The target is a small Cutibacterium protein, possibly one domain of a larger one, annotated as "Pyrrolo-quinoline quinone". The site spans several helices and neighboring loops, mixing acidic side chains with exposed hydrophobic ones.

Target sequence: MTWRISPNVAWTYDEDGVAVATVPDTQVYRLDSSGGIIWDAVAERPGATTDEIVADVAALIHVPADHICEDVISYLHHLESLGIVIARG

Starting antibody Fv: VH: QVQLVQSGAEVKKPGSSVKVSCKASGYTFSIDVIHWVRQAPGQGLEWIGVIIFELGSAAYNQKFKGRATITADKSTSTAYMELSSLRSEDTAVYYCARVMVSRGRELIYEIVWGQGTLVTVSS VL: QIQLTQSPSSLSASVGDRVTITCSASSSTYAAYWYQQKPGKAPKAWIYKTSNLFSGVPSRFSGSGSGTDYTLTISSLQPEDFATYYCQQDDKSPSTFGGGTKVEIK

The two are predicted to dock like this:
Amino acid sequence: MTWRISPNVAWTYDEDGVAVATVPDTQVYRLDSSGGIIWDAVAERPGATTDEIVADVAALIHVPADHICEDVISYLHHLESLGIVIARG
Amino acid sequence: QVQLVQSGAEVKKPGSSVKVSCKASGYTFSIDVIHWVRQAPGQGLEWIGVIIFELGSAAYNQKFKGRATITADKSTSTAYMELSSLRSEDTAVYYCARVMVSRGRELIYEIVWGQGTLVTVSS
Amino acid sequence: QIQLTQSPSSLSASVGDRVTITCSASSSTYAAYWYQQKPGKAPKAWIYKTSNLFSGVPSRFSGSGSGTDYTLTISSLQPEDFATYYCQQDDKSPSTFGGGTKVEIK
């Protein structure tokens, strides 16, 4: 399963994290620091696998990947359910 | 600005336990992770475990199976590492290291080490 | 668990030399971290995620590698660079460190 940011969103960084707007319905979602880190991992490497995203997040926050794996996967599927990311595969 | 202050040196008998504290001060971060690492005299670095401060969940090096306990007290911004059934080979400087991450307009990423706590295990 | 083998274990070099330290993992890892430690001091974070320098680390330092092979390079050695350098993997539990590379003045 590979991941990328939806082509149907606009986004910006602010002091509190990432704000993401879905288009055309203009729903706005705010991602805190944890969500922003996961967003960065997807946005910086379009088409990355689930394992690659988990490894990238784990490496940044300096935690063994298996310790956070389930939380990252759950969050990716949450973003998918909001239309923020697209899963393929 | 950001500091980690560890508890003082300890001398322990074999078979006893030690609990080392690591108090964080300065600016607070959204993602805050505390590692525990030890260094025996003249030796390299050995990882004991890690705790995600916000969640209180810890992961351990299997080598310390059943002997190491890592905890965090959010109200005092203090992490603890307790090592039981001490042996002479547990004599080392014990370090905590704090990984701090904040994603706002920019990514802020810092790692700070405590000053170390010498634990000496001898009869 | 993943063993990290650092090479060389020690080296002597002159100011201005190009120095390369290697870290070989027993199985594939996502990234490596590097630390500098001077005698009697706590380690300092030097490089994260293989190639990213922490703030305050001089630009003569660089990191590279992937999979099982990682390197730390000092392009022109300076007097303040004489220290022991450790690599770390944090991909698989338990996290492990290399045995260290002591860089000494020739």
């Amino acid at each position: 399963m590979t991941w990328r940011i939806s082509p149907n969103v606009a986004w910006t960084y602010d002091e509190d994290g990432v704000a993401v707007a879905t288009v055309p319905d203009t729903q706005v979602y705010r991602l805190d620091s944890s969500g922003g880190i996961i967003w960065d991992a997807v946005a910086e490497r379009p088409g990355a696998t689930t394992d690659e995203i988990v490894a990238d997040v784990a490496a940044l926050i300096h935690v063994p990947a298996d310790h956070i794996c389930e939380d990252v996967i759950s969050y990716l599927h949450h973003l998918e359910s909001l239309g923020i990311v697209i899963a393929r595969g | 600005q950001v500091q980690l202050v560890q508890s003082g040196a300890e001398v322990k008998k074999p078979g006893s336990s030690v609990k080392v504290s690591c108090k964080a001060s300065g600016y607070t971060f959204s993602i805050d992770v505390i590692h525990w690492v030890r260094q025996a005299p003249g030796q390299g670095l050995e990882w004991i475990g890690v705790i995600i401060f916000e969640l209180g969940s810890a992961a351990y090096n299997q080598k310390f199976k059943g002997r190491a306990t890592i905890t965090a007290d959010k109200s005092t911004s203090t992490a603890y590492m307790e090592l039981s059934s001490l042996r002479s080979e547990d004599t080392a400087v014990y370090y905590c290291a704090r990984v701090m991450v904040s994603r706002g307009r920019e990514l802020i990423y810092e790692i700070v080490w405590g000053q170390g706590t010498l634990v000496t295990v001898s009869s | 668990q993943i063993q990290l083998t650092q090479s060389p274990s020690s080296l002597s070099a002159s100011v201005g030399d190009r120095v390369t330290i290697t870290c070989s993992a027993s199985s594939s890892t996502y990234a490596a971290y590097w630390y500098q430690q001077k005698p009697g001091k706590a380690p300092k974070a030097w490089i994260y995620k293989t190639s990213n320098l922490f703030s305050g680390v001089p630009s003569r330092f660089s990191g590279s590698g992937s999979g099982t092979d990682y390197t730390l390079t000092i392009s022109s050695l300076q007097p303040e660079d004489f220290a022991t350098y450790y690599c770390q993997q944090d991909d698989k539990s338990p996290s492990t460190f290399g045995g260290g590379t002591k860089v000494e003045i020739k």

All structures and binding effects here were computed rather than measured, so they remain predictions. Antibody residues carry H: or L: for the heavy or light chain, target residues have no prefix, and numbering is sequential along each chain.

## Design 1: Around H62

L:Y33->D + L:Q88->Y changed residues that hydrogen-bonded to the A59 backbone and H62, respectively. The design ranked worse than the start. Both replacements only grazed H62, suggesting that the light chain had lost its fit there.

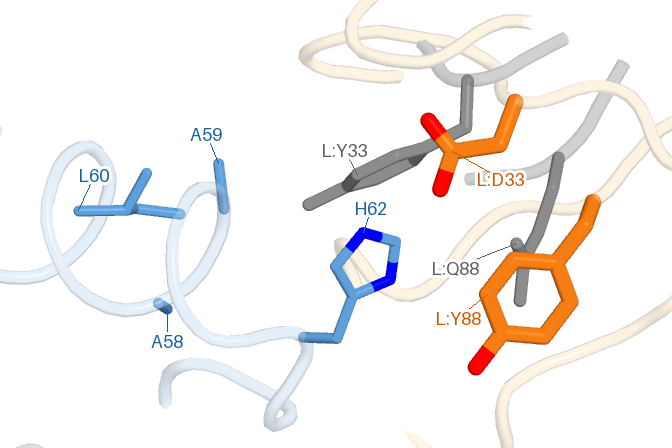
L:Y33->D + L:Q88->Y near A59 and H62, with old side chains gray, new ones orange and target residues blue. These views use one predicted model apiece and draw its polar contacts as dashes; only those that persist from model to model count as bonds in the text.

## Design 2: Tyrosines in CDR-H3

In H:V101->Y + H:R103->Y + L:D91->E, the valine had touched I37 and I61, the arginine had formed a salt bridge with D40, and the aspartate's backbone had bonded to A65. The set was predicted to destabilize the complex greatly. H:Y101 hydrogen-bonded to D40 and the A65 bond survived, but neutral rings probably could not replace the charge pair.

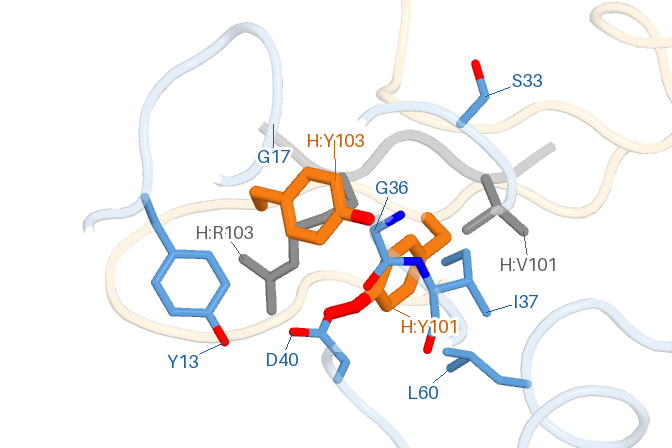
H:V101->Y + H:R103->Y among Y13, I37, D40 and L60.

## Design 3: Shifting an arginine

H:R103->Y + H:G104->R moved the charge from D40's partner to a position that skimmed the loop around E15. This ranked worse. H:Y103 hydrogen-bonded to D40 while H:R104 merely brushed E15, so an arginine next door was apparently no substitute.

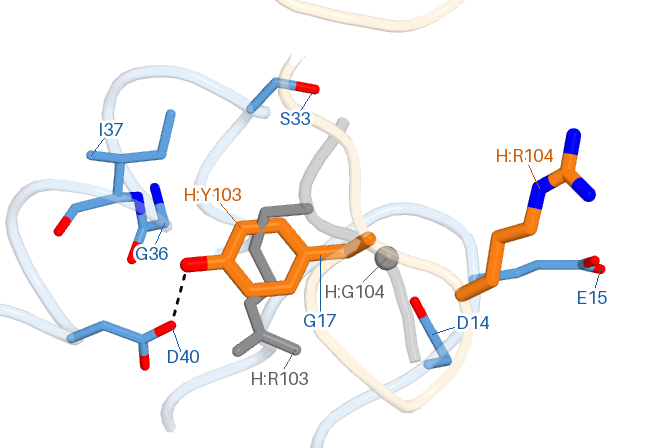
H:R103->Y + H:G104->R near E15, G36 and D40.

## Design 4: Aliphatic side chains

H:G104->L + L:D90->I replaced that glycine and an aspartate hydrogen-bonded to H62. The ranking hardly moved, and the start remained the current lead. Leucine met E15 and D16, and isoleucine lay along H62, V63 and P64, perhaps offsetting the lost bond.

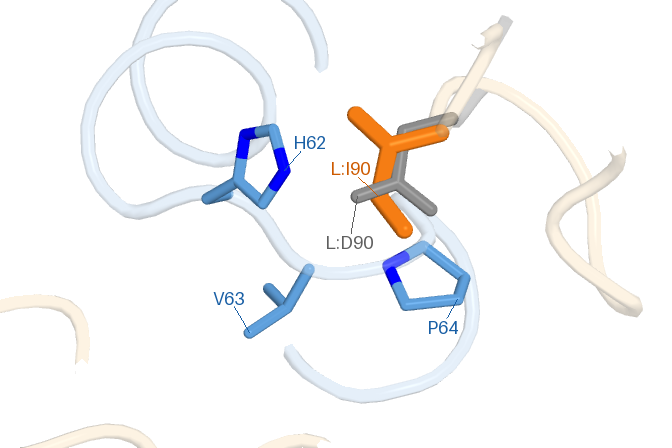
L:D90->I beside H62, V63 and P64.

## Design 5: Across the heavy chain

H:I31->D + H:A58->Y + H:R103->W altered a contact with I37 and I61, an alanine near H67, and D40's partner. The result ranked far worse. H:Y58 bonded to H67 through its backbone, but H:D31 disengaged and tryptophan settled against the E15 loop without engaging D40. Either loss could have contributed.

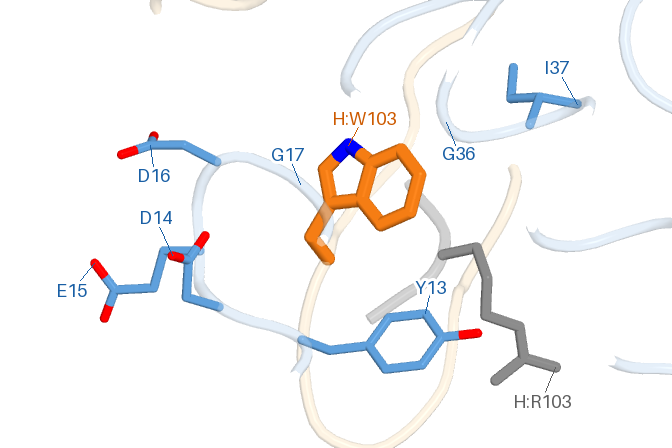
H:R103->W near Y13, E15 and G36, with the old binder overlaid on the new pose.

## Design 6: Near S33 and V63

Before H:D32->S + H:V33->I + H:S102->E, the aspartate had no lasting contact, the valine touched V63 and the serine grazed S33. Predicted stability was about unchanged, and the mutations were not kept. H:E102 hydrogen-bonded to S33, possibly balancing lost packing at I61.

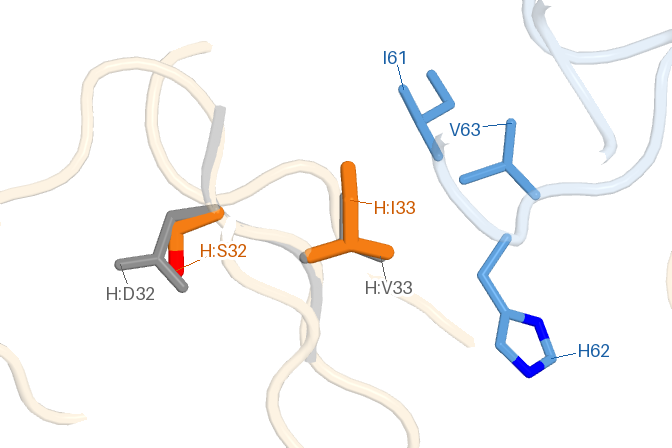
H:D32->S + H:V33->I with I61, H62 and V63.

## Design 7: Adding positive charge

H:I34->M + H:S102->K + H:Y109->R changed a residue off the interface, the serine near S33, and a tyrosine that touched L60 and bonded to its backbone. It ranked better and became the current lead. H:R109 still touched L60, while H:K102 brushed E15 and S33. Positive charge may suit this acidic target, though the contacts offered no clear explanation.

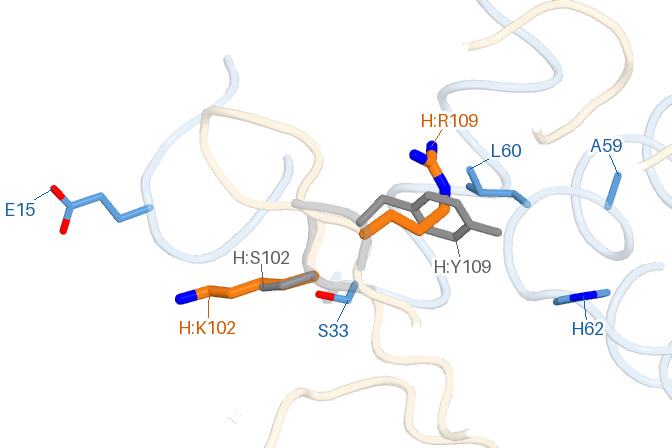
H:S102->K + H:Y109->R with E15, S33 and L60.

## Design 8: Small side chains

H:S30->A + L:D90->T + L:P94->S replaced a serine close to S33, the aspartate bonded to H62, and a proline with no steady partner. Together they were predicted to stabilize the complex and were carried forward. L:T90 rested against P64, and L:K92 gained a backbone bond to A65, suggesting that CDR-L3 had settled differently.

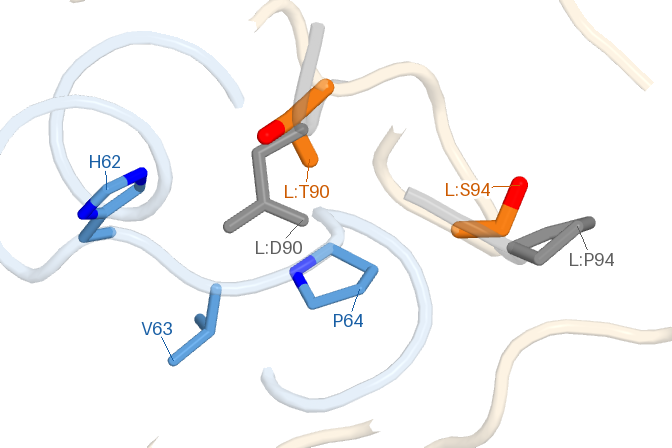
L:D90->T + L:P94->S beside H62, V63 and P64.

## Design 9: Amides and an acid

H:V101->N + H:R105->Q + L:Y30->E changed partners of I61, D14 and D56, respectively. It ranked far worse than the current lead. H:N101 bonded to the L60 backbone, but H:Q105 nearly let go of D14. L:E30 sat near D56, which lost its salt bridge to L:K49, so repulsion probably contributed.

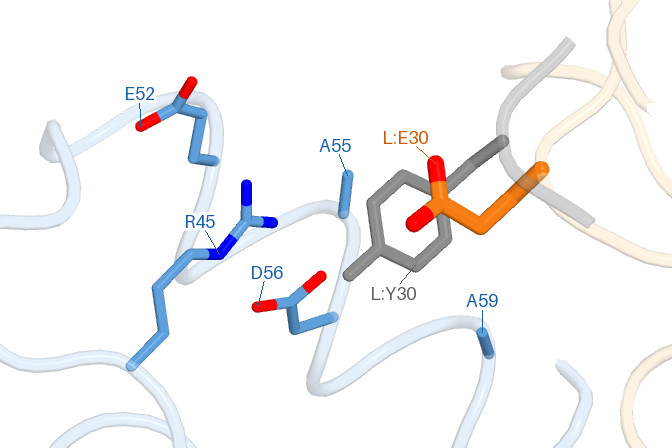
L:Y30->E near R45, A55, D56 and A59.

## Design 10: Heavy-chain loops

H:S57->T + H:G104->N + H:R109->I involved a serine bonded to H67, the glycine near E15, and an arginine now bonded to the L60 backbone. The design ranked about level and was set aside. Threonine preserved the H67 bonds and asparagine touched E15. Isoleucine scarcely reached L60, but L:Y33 picked up that backbone bond, perhaps compensating.

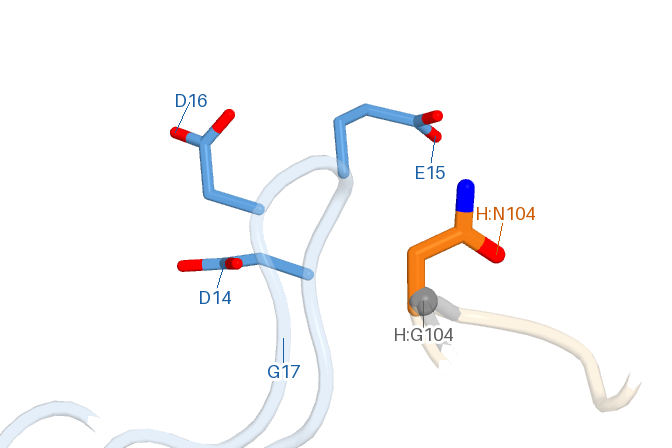
H:G104->N beside D14, E15 and D16.

## Design 11: Shorter side chains

H:I31->S + H:R109->V trimmed a residue touching S33, I37 and I61, along with L60's partner. No appreciable change in stability was predicted, so the current lead stayed. Both replacements made only faint contact, but H:V101 now reached I37 and L60, plausibly filling in.

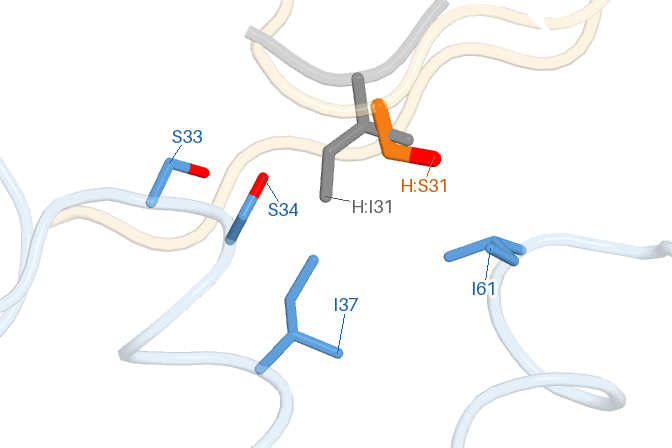
H:I31->S near S33, I37 and I61.

## Design 12: Removing a hydroxyl

H:L55->I + L:Y33->F changed a leucine grazing D71 and the tyrosine bonded to the A59 backbone. It ranked much the same and was not adopted. Phenylalanine lost the bond but stayed against A59 and H62, suggesting that the ring mattered more than its hydroxyl.

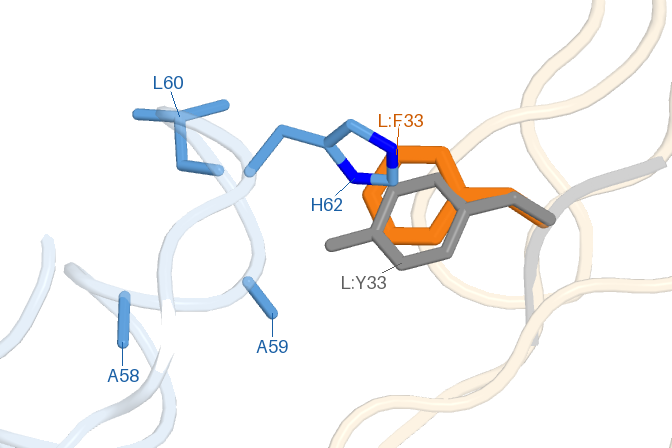
L:Y33->F beside A59 and H62.

## Design 13: Bulk and a charge reversal

In H:A30->L + H:A59->F + H:R105->E, the first alanine had skimmed S33, the second had touched P64 and H67, and the arginine had bonded to the Y13 and D14 backbones. Strong destabilization was predicted. Leucine made only glancing contacts and phenylalanine added D66, while H:E105 came away from the target, plausibly repelled by its acidic loop.

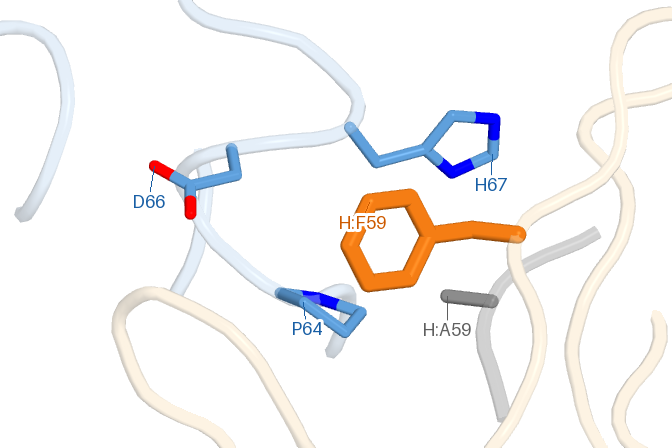
H:A59->F with P64, D66 and H67.

## Design 14: Arginine and histidine

H:I31->R + H:S57->H replaced the isoleucine against I37 and I61 and the serine bonded to H67. The pair ranked worse. H:R31 gained a salt bridge with D32 but left the hydrophobic patch, and H:H57 kept only its backbone bond to H67. The new charge pair apparently did not cover the losses.

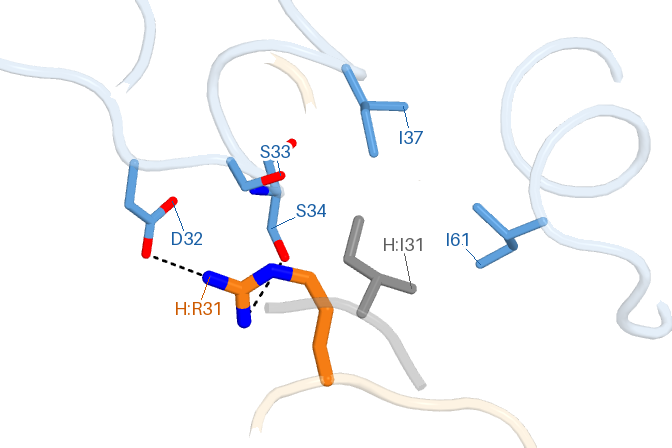
H:I31->R among D32, S34, I37 and I61.

## Design 15: Redistributing bulk

H:H35->Y + H:R103->N + H:G104->I changed a histidine bonded to the H62 backbone, D40's partner and the adjacent glycine. This ranked far worse. Isoleucine nestled against Y13 and G36, but the histidine's bond, the salt bridge and the H:R105 bonds all disappeared, probably outweighing that packing.

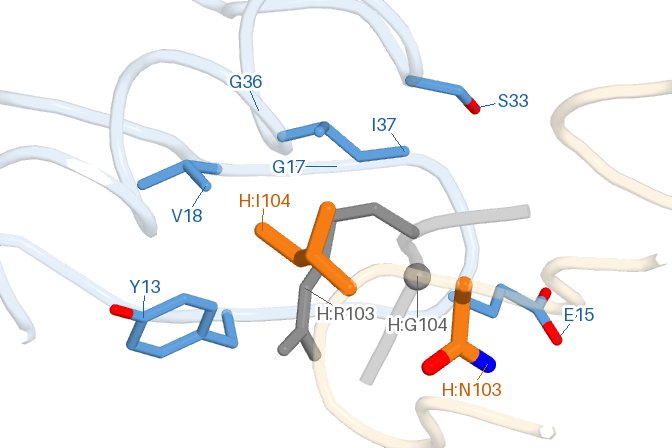
H:R103->N + H:G104->I near Y13, E15, G36 and I37.

## Design 16: Alanine and tyrosine

H:V99->A + H:R103->Y altered a valine against H62 and the arginine paired with D40. The mutations were predicted to destabilize the complex severely. Alanine still touched H62, and tyrosine bonded to the backbones of S33, G36 and I37. The missing salt bridge was again a likely cause.

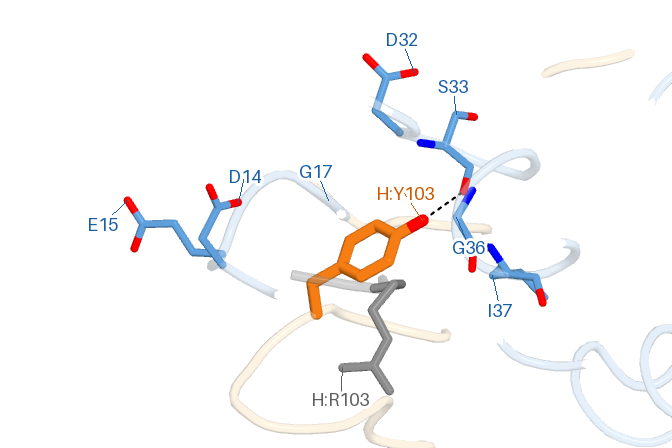
H:R103->Y near E15, S33, G36 and I37.

## Design 17: Glycines

H:R109->G + L:S94->G removed side chains that held L60 and brushed P64. The design ranked far worse. H:G109 lost contact, and L:K49 parted from D56 and A59. Since designs with isoleucine or valine at H:109 had held level with little contact, added backbone flexibility may have been the problem.

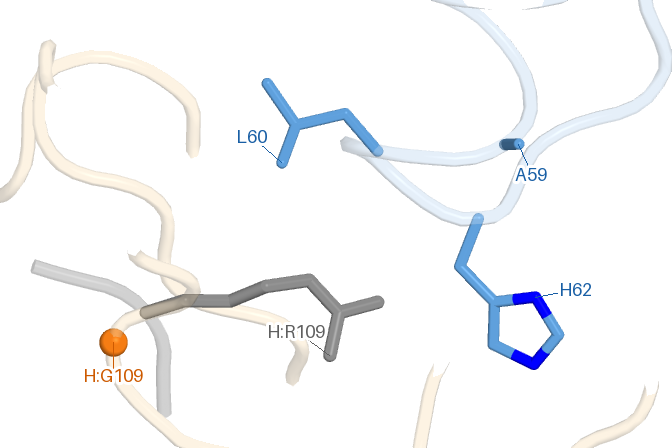
H:R109->G beside A59, L60 and H62.

## Design 18: At the periphery

H:I111->E + L:F54->Q replaced an isoleucine that just reached H62 and a phenylalanine off the interface. It ranked better and became the current lead. Neither new residue touched the target steadily. L:T90 gained a hydrogen bond to H62 and contact with V63, so the benefit may have been indirect.

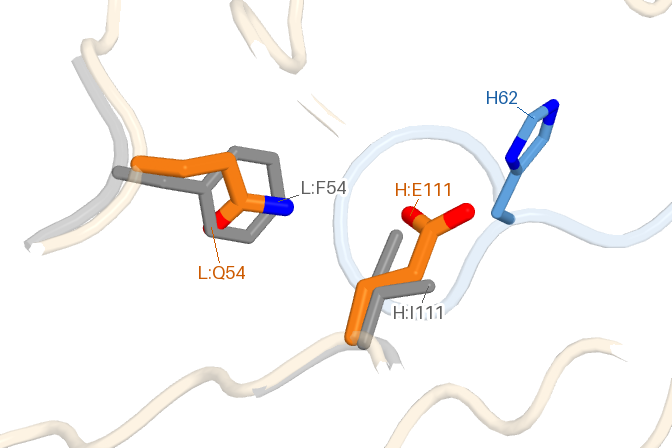
H:I111->E + L:F54->Q, shown with H62.

## What the predictions favor

Design 18 was the best overall and ranked far better than the start. It carried H:S30->A + H:I34->M + H:S102->K + H:Y109->R + H:I111->E + L:F54->Q + L:D90->T + L:P94->S.

Final sequence: VH: QVQLVQSGAEVKKPGSSVKVSCKASGYTFAIDVMHWVRQAPGQGLEWIGVIIFELGSAAYNQKFKGRATITADKSTSTAYMELSSLRSEDTAVYYCARVMVKRGRELIREEVWGQGTLVTVSS VL: QIQLTQSPSSLSASVGDRVTITCSASSSTYAAYWYQQKPGKAPKAWIYKTSNLQSGVPSRFSGSGSGTDYTLTISSLQPEDFATYYCQQTDKSSSTFGGGTKVEIK

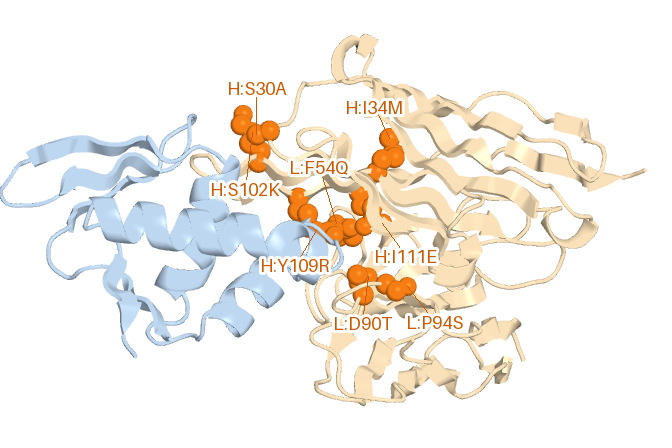
The final complex, with the target pale blue, the binder pale orange and side chains changed from the start as orange spheres.

Because mutations always came in groups, single-position lessons are inferences. The predictions favor arginine at H:103 to pair with D40, and at H:105 to hold the loop from Y13 to E15. Every design replacing either ranked lower.

They also favor tyrosine at L:30 and lysine at L:49 beside D56, an aromatic ring at L:33 against A59 and H62, and valine at H:101 against I61. Histidine at H:35 and a small hydroxyl side chain at H:57 supply hydrogen bonds to H62 and H67, while the CDR-L3 backbone holds A65 and D66.

H:109 and L:90 appear to accept varied side chains. The changes to avoid are acids facing D56 or the E15 loop, neutral replacements for H:R103, and glycines at H:109 and L:94 together.